User: The target is an HD domain-containing protein from Euryarchaeota, and the design is a 91-residue minibinder.

Target: MYKNEQEAISALVHDQAMFKVEHYTRKIKEMEKKYNMVFPEFEARIKGTTNKEIFEEWDDFILWESYVKALQYWSKMA

Starting binder: SLSDEDLDKLARSLARQFRGSEIAAAGMSDKELAAYARIVSLIKIVLRKIRQKDRLSEEEFEELLERVAKRSEGAITQAMLDEFRKAWEAQ

Backbone model:
Amino acid sequence: MYKNEQEAISALVHDQAMFKVEHYTRKIKEMEKKYNMVFPEFEARIKGTTNKEIFEEWDDFILWESYVKALQYWSKMA
Amino acid sequence: SLSDEDLDKLARSLARQFRGSEIAAAGMSDKELAAYARIVSLIKIVLRKIRQKDRLSEEEFEELLERVAKRSEGAITQAMLDEFRKAWEAQ
């Protein structure tokens, strides 16, 4: 039992982080396929829209932004 | 007028009020995140229109609120809609 509890906890966190990185990477790729663009391009389009917001696109914008931020978070822990 | 960052913070704060504060985005299931994202997006759409009052008539703004309320399935209450109306009129 040379590996202590901290090393075991760190390994579990890393395993969860790798799973989450793969999950959010897949969700982001689904969005890129749906809109045929990358997030910075989509964000610029959404923020440039001034008069005819499309509800589905705004739902997807919030989701895609959340996926990008979640990927950044979990990537630091992997 | 409010910046995009201020609108985002306000919309998320309001959405947490209606969906409960204990749900963190990083800990949400995909279904929970989708429901949360819908409420945030609807609130942001309304707040952006309030900020850009000159782009809509009063009738168009009321039509937007009706569509938002319907899509929110009750999560955006009449009290919140009344606050949006007050903010619109104050511009």

What is the site like?

Advisor: It is mostly helical. The target's Phe55, Trp58, Ile62 and Leu63 offer hydrophobic surface beside acidic Glu53 and Asp59, met chiefly by the binder's second helix. Every structure and outcome here is computed, and none is measured. Each step makes substitutions in the template, the best binder so far, and the contact partners named are always target residues.

User: In helix 2, Leu42 touches Phe55, while Arg48 engages Glu53, Trp58 and the Thr49 backbone. What would you anticipate from Leu42 to Gln with Arg48 to Asp?

Advisor: A large predicted decline. Gln42 still meets Phe55, but Asp48 has no stable partner, and the binder's Arg38 loses its Asp59 salt bridge. An acid near Glu53 may be repelled, though neither substitution is isolated.

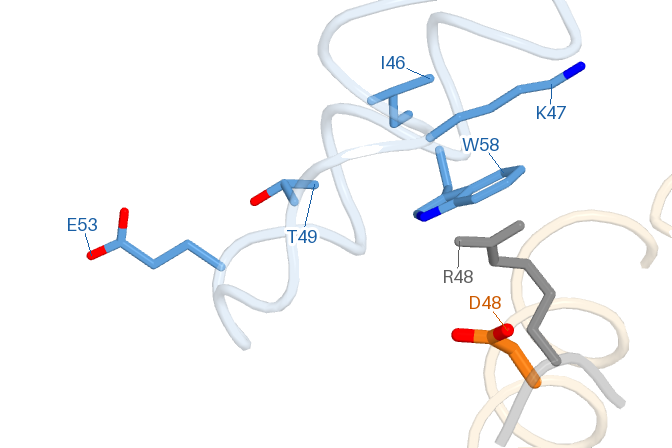
Arg48 to Asp, old side chain gray and new orange, with target Thr49, Glu53 and Trp58 blue. Here and below, any dashes link polar atoms that lie close in one sampled model; the text counts only contacts that most of the models share.

User: On that helix, Leu33 rests against Leu63, Ser66 and Tyr67, and Ala37 against Ile62 and Leu63. Is Leu33 to Phe with Ala37 to Ile worth pursuing?

Advisor: No, predicted binding is far worse. Ile37 adds Asp59, but Phe33 keeps only Leu63, and the binder's Arg12 and Asp30 lose salt bridges. Extra bulk may displace the helix.

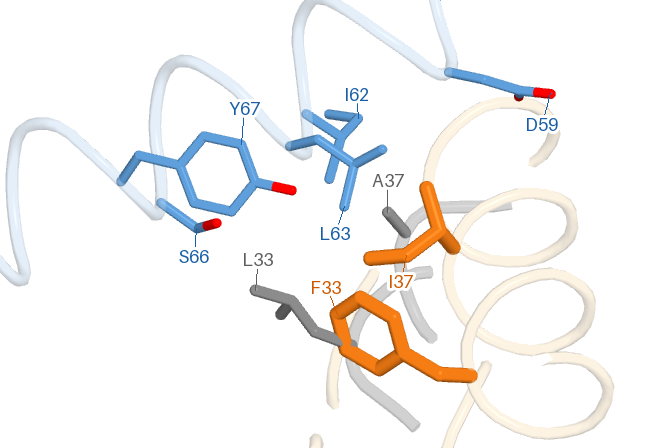
Leu33 to Phe and Ala37 to Ile, with target Ile62, Leu63 and Tyr67.

User: Ile45 in helix 2 contacts Glu53, Phe55 and Trp58. Would Ile45 to Leu with Leu33 to Phe bind weaker or stronger?

Advisor: Much weaker, most likely. No reliable binding arrangement is predicted. Both positions stay hydrophobic, so shape may be the problem.

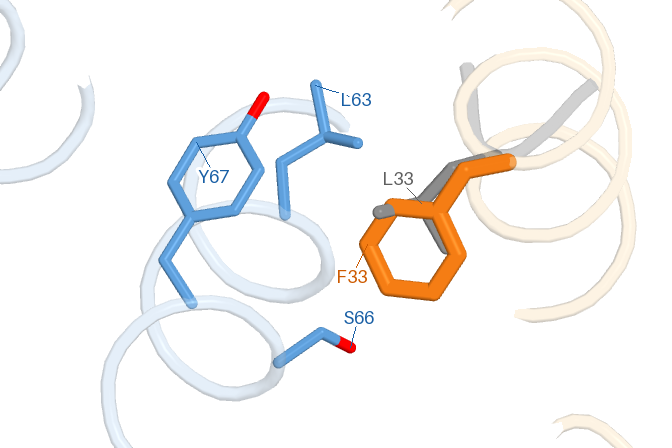
Leu33 to Phe, with target Leu63, Ser66 and Tyr67.

User: Lys49, late in helix 2, pairs with Glu53 and hydrogen-bonds to the Thr50 backbone. Does Lys49 to Arg leave binding better or worse?

Advisor: Better, by prediction, and this becomes the template. Arg49 keeps the salt bridge without the backbone bond. Its broad guanidinium group may engage the carboxylate more favorably.

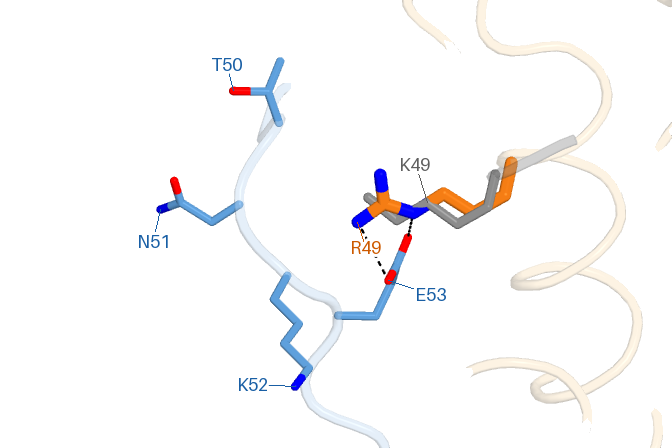
Lys49 to Arg, with target Thr50 and Glu53.

User: Arg67 in helix 3 shares Phe55 with Ile45. How does affinity respond to Ile45 to Val with Arg67 to Lys?

Advisor: Predicted affinity falls. Lys67 retains Phe55, but the shorter Val45 loses it, which may outweigh new contacts from the binder's Arg49.

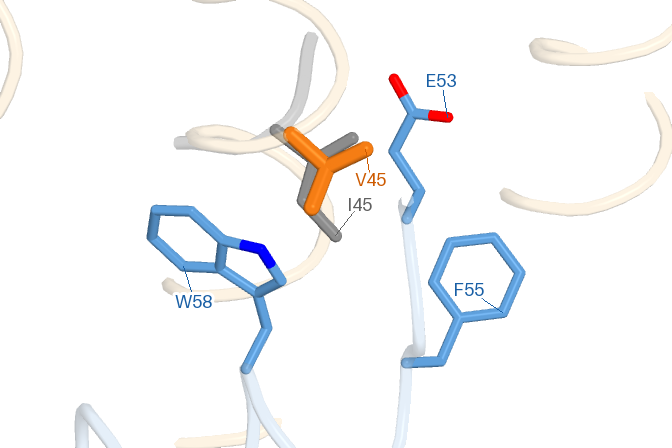
Ile45 to Val, with target Glu53, Phe55 and Trp58.

User: Arg48 now meets Trp58 and the Lys47 backbone, and Leu33 keeps its original partners. What would you expect from Leu33 to Met with Arg48 to Lys?

Advisor: A decline in modelled binding. Met33 trades Ser66 for Tyr24, and Lys48 trades the backbone bond for a Glu53 salt bridge. Either exchange could be responsible.

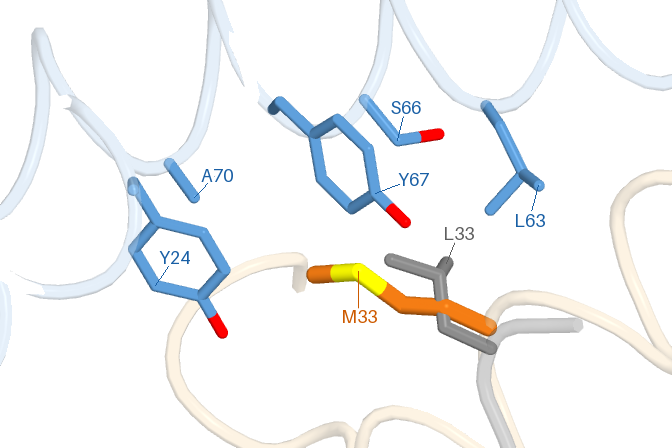
Leu33 to Met, with target Tyr24, Leu63, Ser66 and Tyr67.

User: Lys44 in helix 2 lies against Trp58, and Arg49 pairs with Glu53. Is Lys44 to Arg with Arg49 to Trp worth pursuing?

Advisor: Not for binding, which is predicted to be about equal, so the template stays. Arg44 keeps Trp58 but approaches positive Lys47. Trp49 touches Asn51 and hydrogen-bonds to Glu53, while the binder's Arg48 takes over the salt bridge, perhaps compensating.

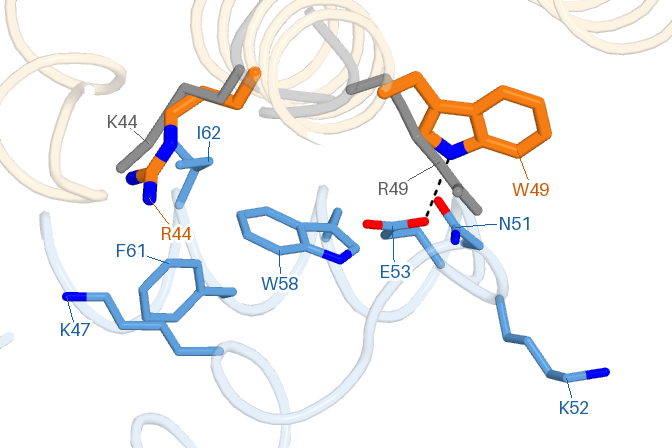
Lys44 to Arg and Arg49 to Trp, with target Lys47, Asn51, Glu53 and Trp58.

User: Arg38 in helix 2 pairs with Asp59, and Arg48 still meets Lys47 and Trp58. Would Arg38 to Tyr with Arg48 to Trp bind weaker or stronger?

Advisor: Far weaker is the prediction, with no dependable placement of the binder. Replacing two positive charges with bulky rings probably suits this acidic surface poorly.

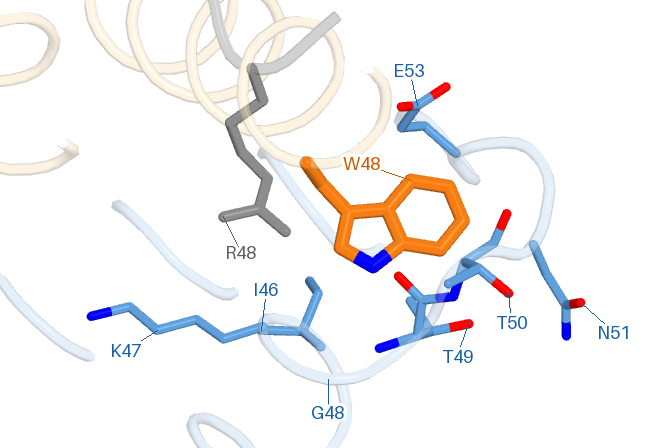
Arg48 to Trp, overlaid on the template's pose, with target Lys47, Thr49 and Glu53.

User: Does Leu33 to Ile alone, at the contact with Leu63, Ser66 and Tyr67, leave binding better or worse?

Advisor: Far worse, as modelled. Ile33 only grazes Tyr24, Leu63 and Ser66. Isoleucine is leucine's size but branches nearer the backbone, suggesting that this spot selects for shape.

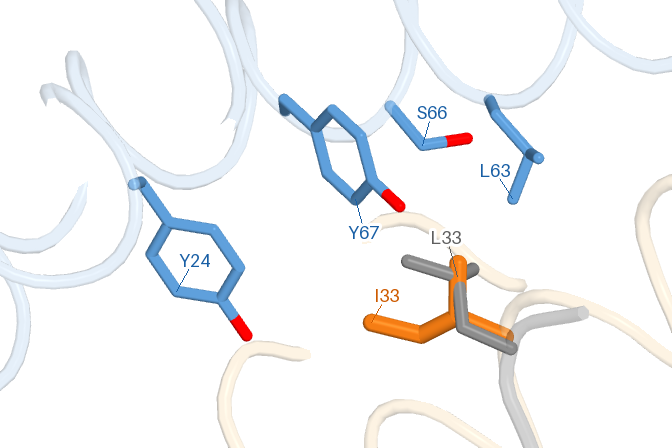
Leu33 to Ile, with target Tyr24, Leu63, Ser66 and Tyr67.

User: Asp8 in helix 1 sits near the similarly charged Glu65, and Arg38 bridges to Asp59. Describe the effect of Asp8 to Leu with Arg38 to Lys.

Advisor: Predicted affinity falls sharply. Leu8 has no lasting contact, Lys38 scarcely reaches Asp59, and the binder's Arg12 loses Glu65. The lost salt bridges plausibly outweigh any relief from repulsion.

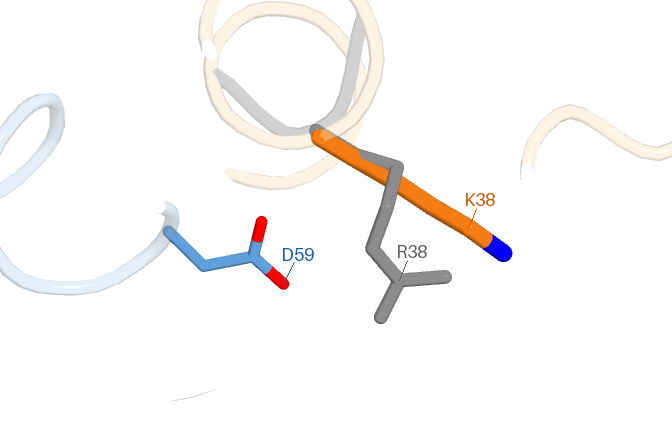
Arg38 to Lys, with target Asp59.

User: In the loop before helix 2, Ala25 brushes Tyr24 and Ser66, and Gly27 has no regular partner. What would you anticipate from Ala25 to Pro with Gly27 to Glu?

Advisor: A predicted improvement, and both join the template. Glu27 hydrogen-bonds to Tyr73, while Pro25 makes no stable contact. The new bond, a stiffer loop or both could explain it.

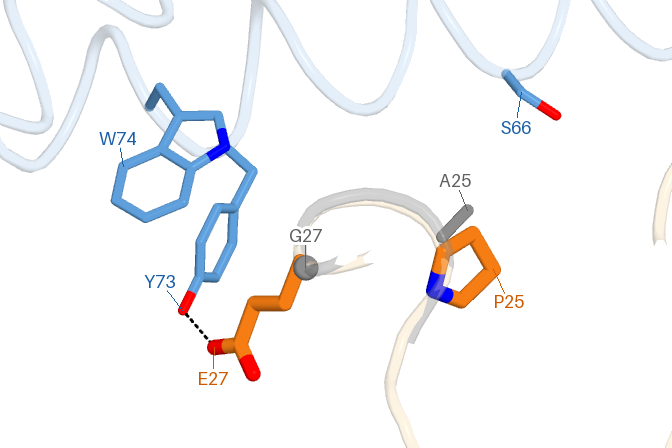
Ala25 to Pro and Gly27 to Glu, with target Ser66, Tyr73 and Trp74.

User: Gln52, in the loop after helix 2, skims Thr50 and Asn51. Is Gln52 to Asn worth pursuing?

Advisor: Not for binding, which is computed as essentially unchanged, so Gln52 stays. Asn52 loses those faint contacts, which probably contribute little.

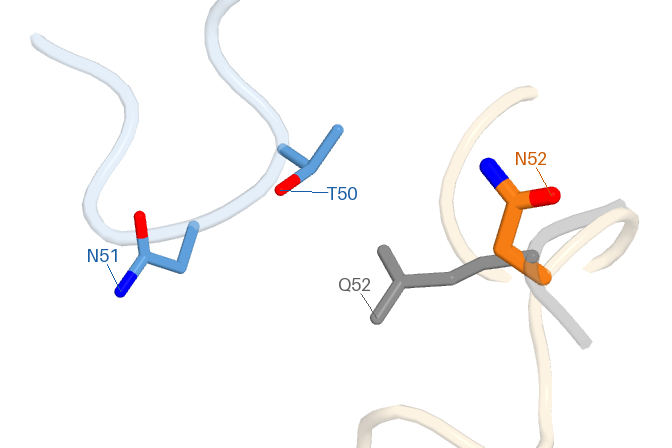
Gln52 to Asn, with target Thr50 and Asn51.

User: Lys44 touches Trp58, and Arg49 now engages Asn51 as well as Glu53. Would Lys44 to Phe with Arg49 to Lys bind weaker or stronger?

Advisor: Weaker, by prediction. Phe44 reaches Lys47, Trp58 and Phe61, but Lys49 loses the Asn51 hydrogen bond. That fits the earlier preference for arginine, though Phe44 may also cost something.

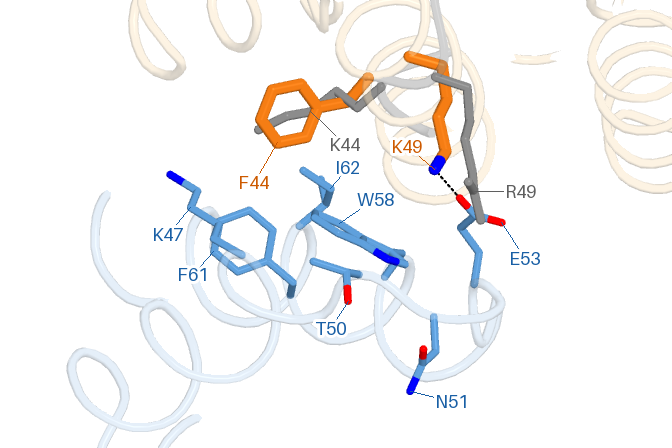
Lys44 to Phe and Arg49 to Lys, with target Asn51, Glu53, Trp58 and Phe61.

User: Arg71 in helix 3 contacts Phe55 and pairs with Asp59. Does Arg71 to Leu, with Leu33 to Phe at the Leu63 patch, leave binding better or worse?

Advisor: Much worse in the prediction, which finds no convincing complex. Every Phe33 variant fares badly, but losing the salt bridge could matter too.

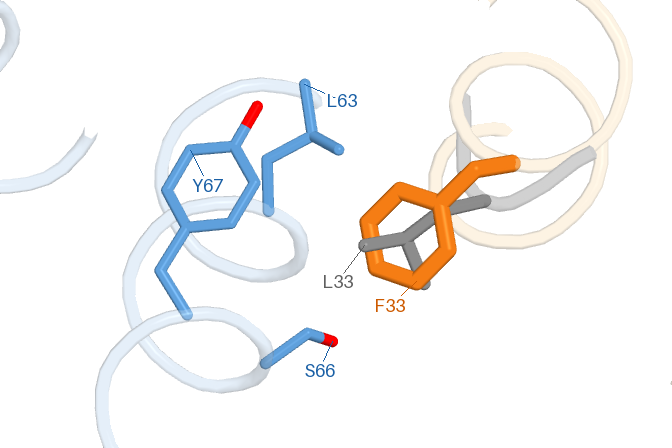
Leu33 to Phe, overlaid on the template's pose, with target Leu63, Ser66 and Tyr67.

User: Loop residue Ala26 nestles against Ala70 and Tyr73, its backbone hydrogen-bonding to Trp74. How does Ala26 to Gly change affinity?

Advisor: Predicted affinity falls. Gly26 only brushes Tyr24 and Trp74. Removing the methyl group probably sacrifices packing and loosens the loop.

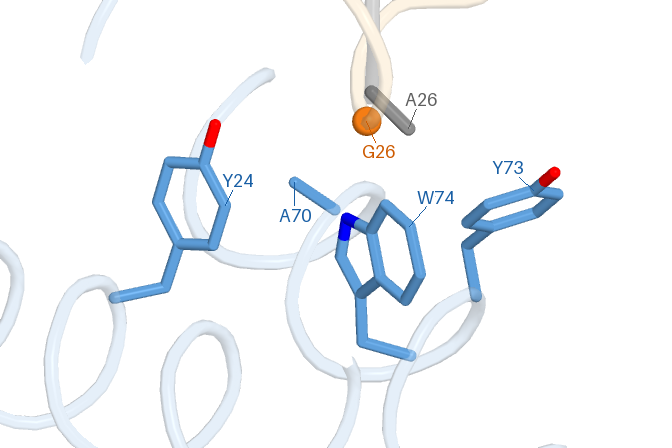
Ala26 to Gly, with target Ala70, Tyr73 and Trp74.

User: Ala34 in helix 2 grazes Leu63, and loop residue Ser57 has no consistent partner. What would you expect from Ala34 to Glu with Ser57 to Thr?

Advisor: Essentially no predicted change, so neither is kept. Glu34 leans on Leu63 without evident benefit, and Thr57 remains unengaged.

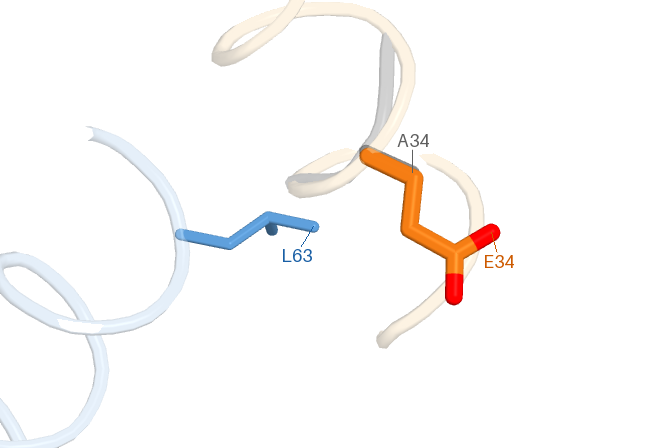
Ala34 to Glu, with target Leu63.

User: With Ala26 against Ala70, Tyr73 and Trp74, and Lys44 against Trp58, is Ala26 to Gly plus Lys44 to Phe worth pursuing?

Advisor: No, modelled binding is far worse. Gly26 makes only glancing contacts, and Phe44 touches just Trp58. The drop exceeds that for Gly26 alone, suggesting Phe44 adds a penalty, though its contacts do not show why.

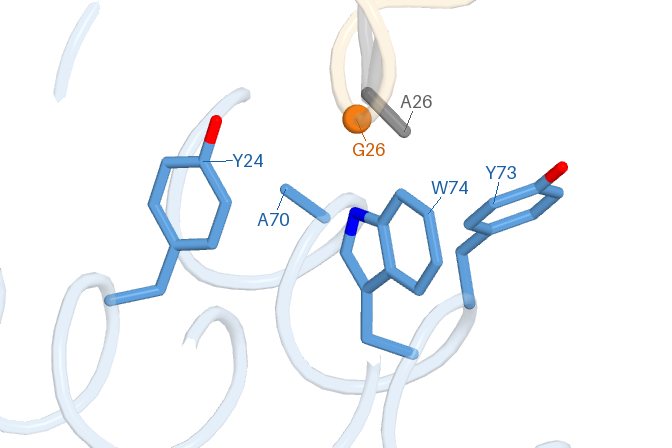
Ala26 to Gly, with target Tyr24, Ala70, Tyr73 and Trp74.

User: Which design is best overall?

Advisor: The one carrying Lys49 to Arg, Ala25 to Pro and Gly27 to Glu. It is predicted to bind far better than the start, with a confidently modelled interface.

Final binder: SLSDEDLDKLARSLARQFRGSEIAPAEMSDKELAAYARIVSLIKIVLRRIRQKDRLSEEEFEELLERVAKRSEGAITQAMLDEFRKAWEAQ

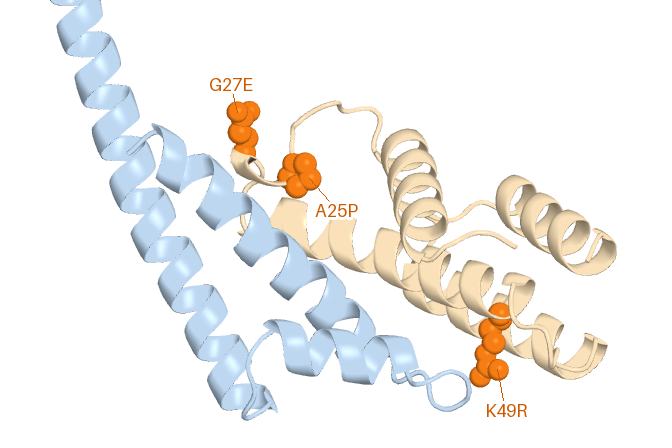
The final complex, target pale blue and binder pale orange, with changed side chains as orange spheres.

User: What does this target want from a binder?

Advisor: The predictions favor closely fitted aliphatic side chains on helix 2: Leu33 against Leu63, Ser66 and Tyr67, small Ala37 against Ile62, and Ile45 against Phe55 and Trp58. Around them they favor arginines, with Arg38 and Arg71 pairing with Asp59, Arg49 with Glu53, and Arg48 lying against Trp58. In the binder's loop, they favor Ala26 flanked by Pro25 and Glu27, which reaches Tyr73.

Single substitutions support Leu33, Ala26 and Arg49, while the other preferences rest on paired changes. The predictions argue against reshaping binder position 33, putting glycine at 26 or phenylalanine at 44, and giving up the salt bridges to the target's Asp59.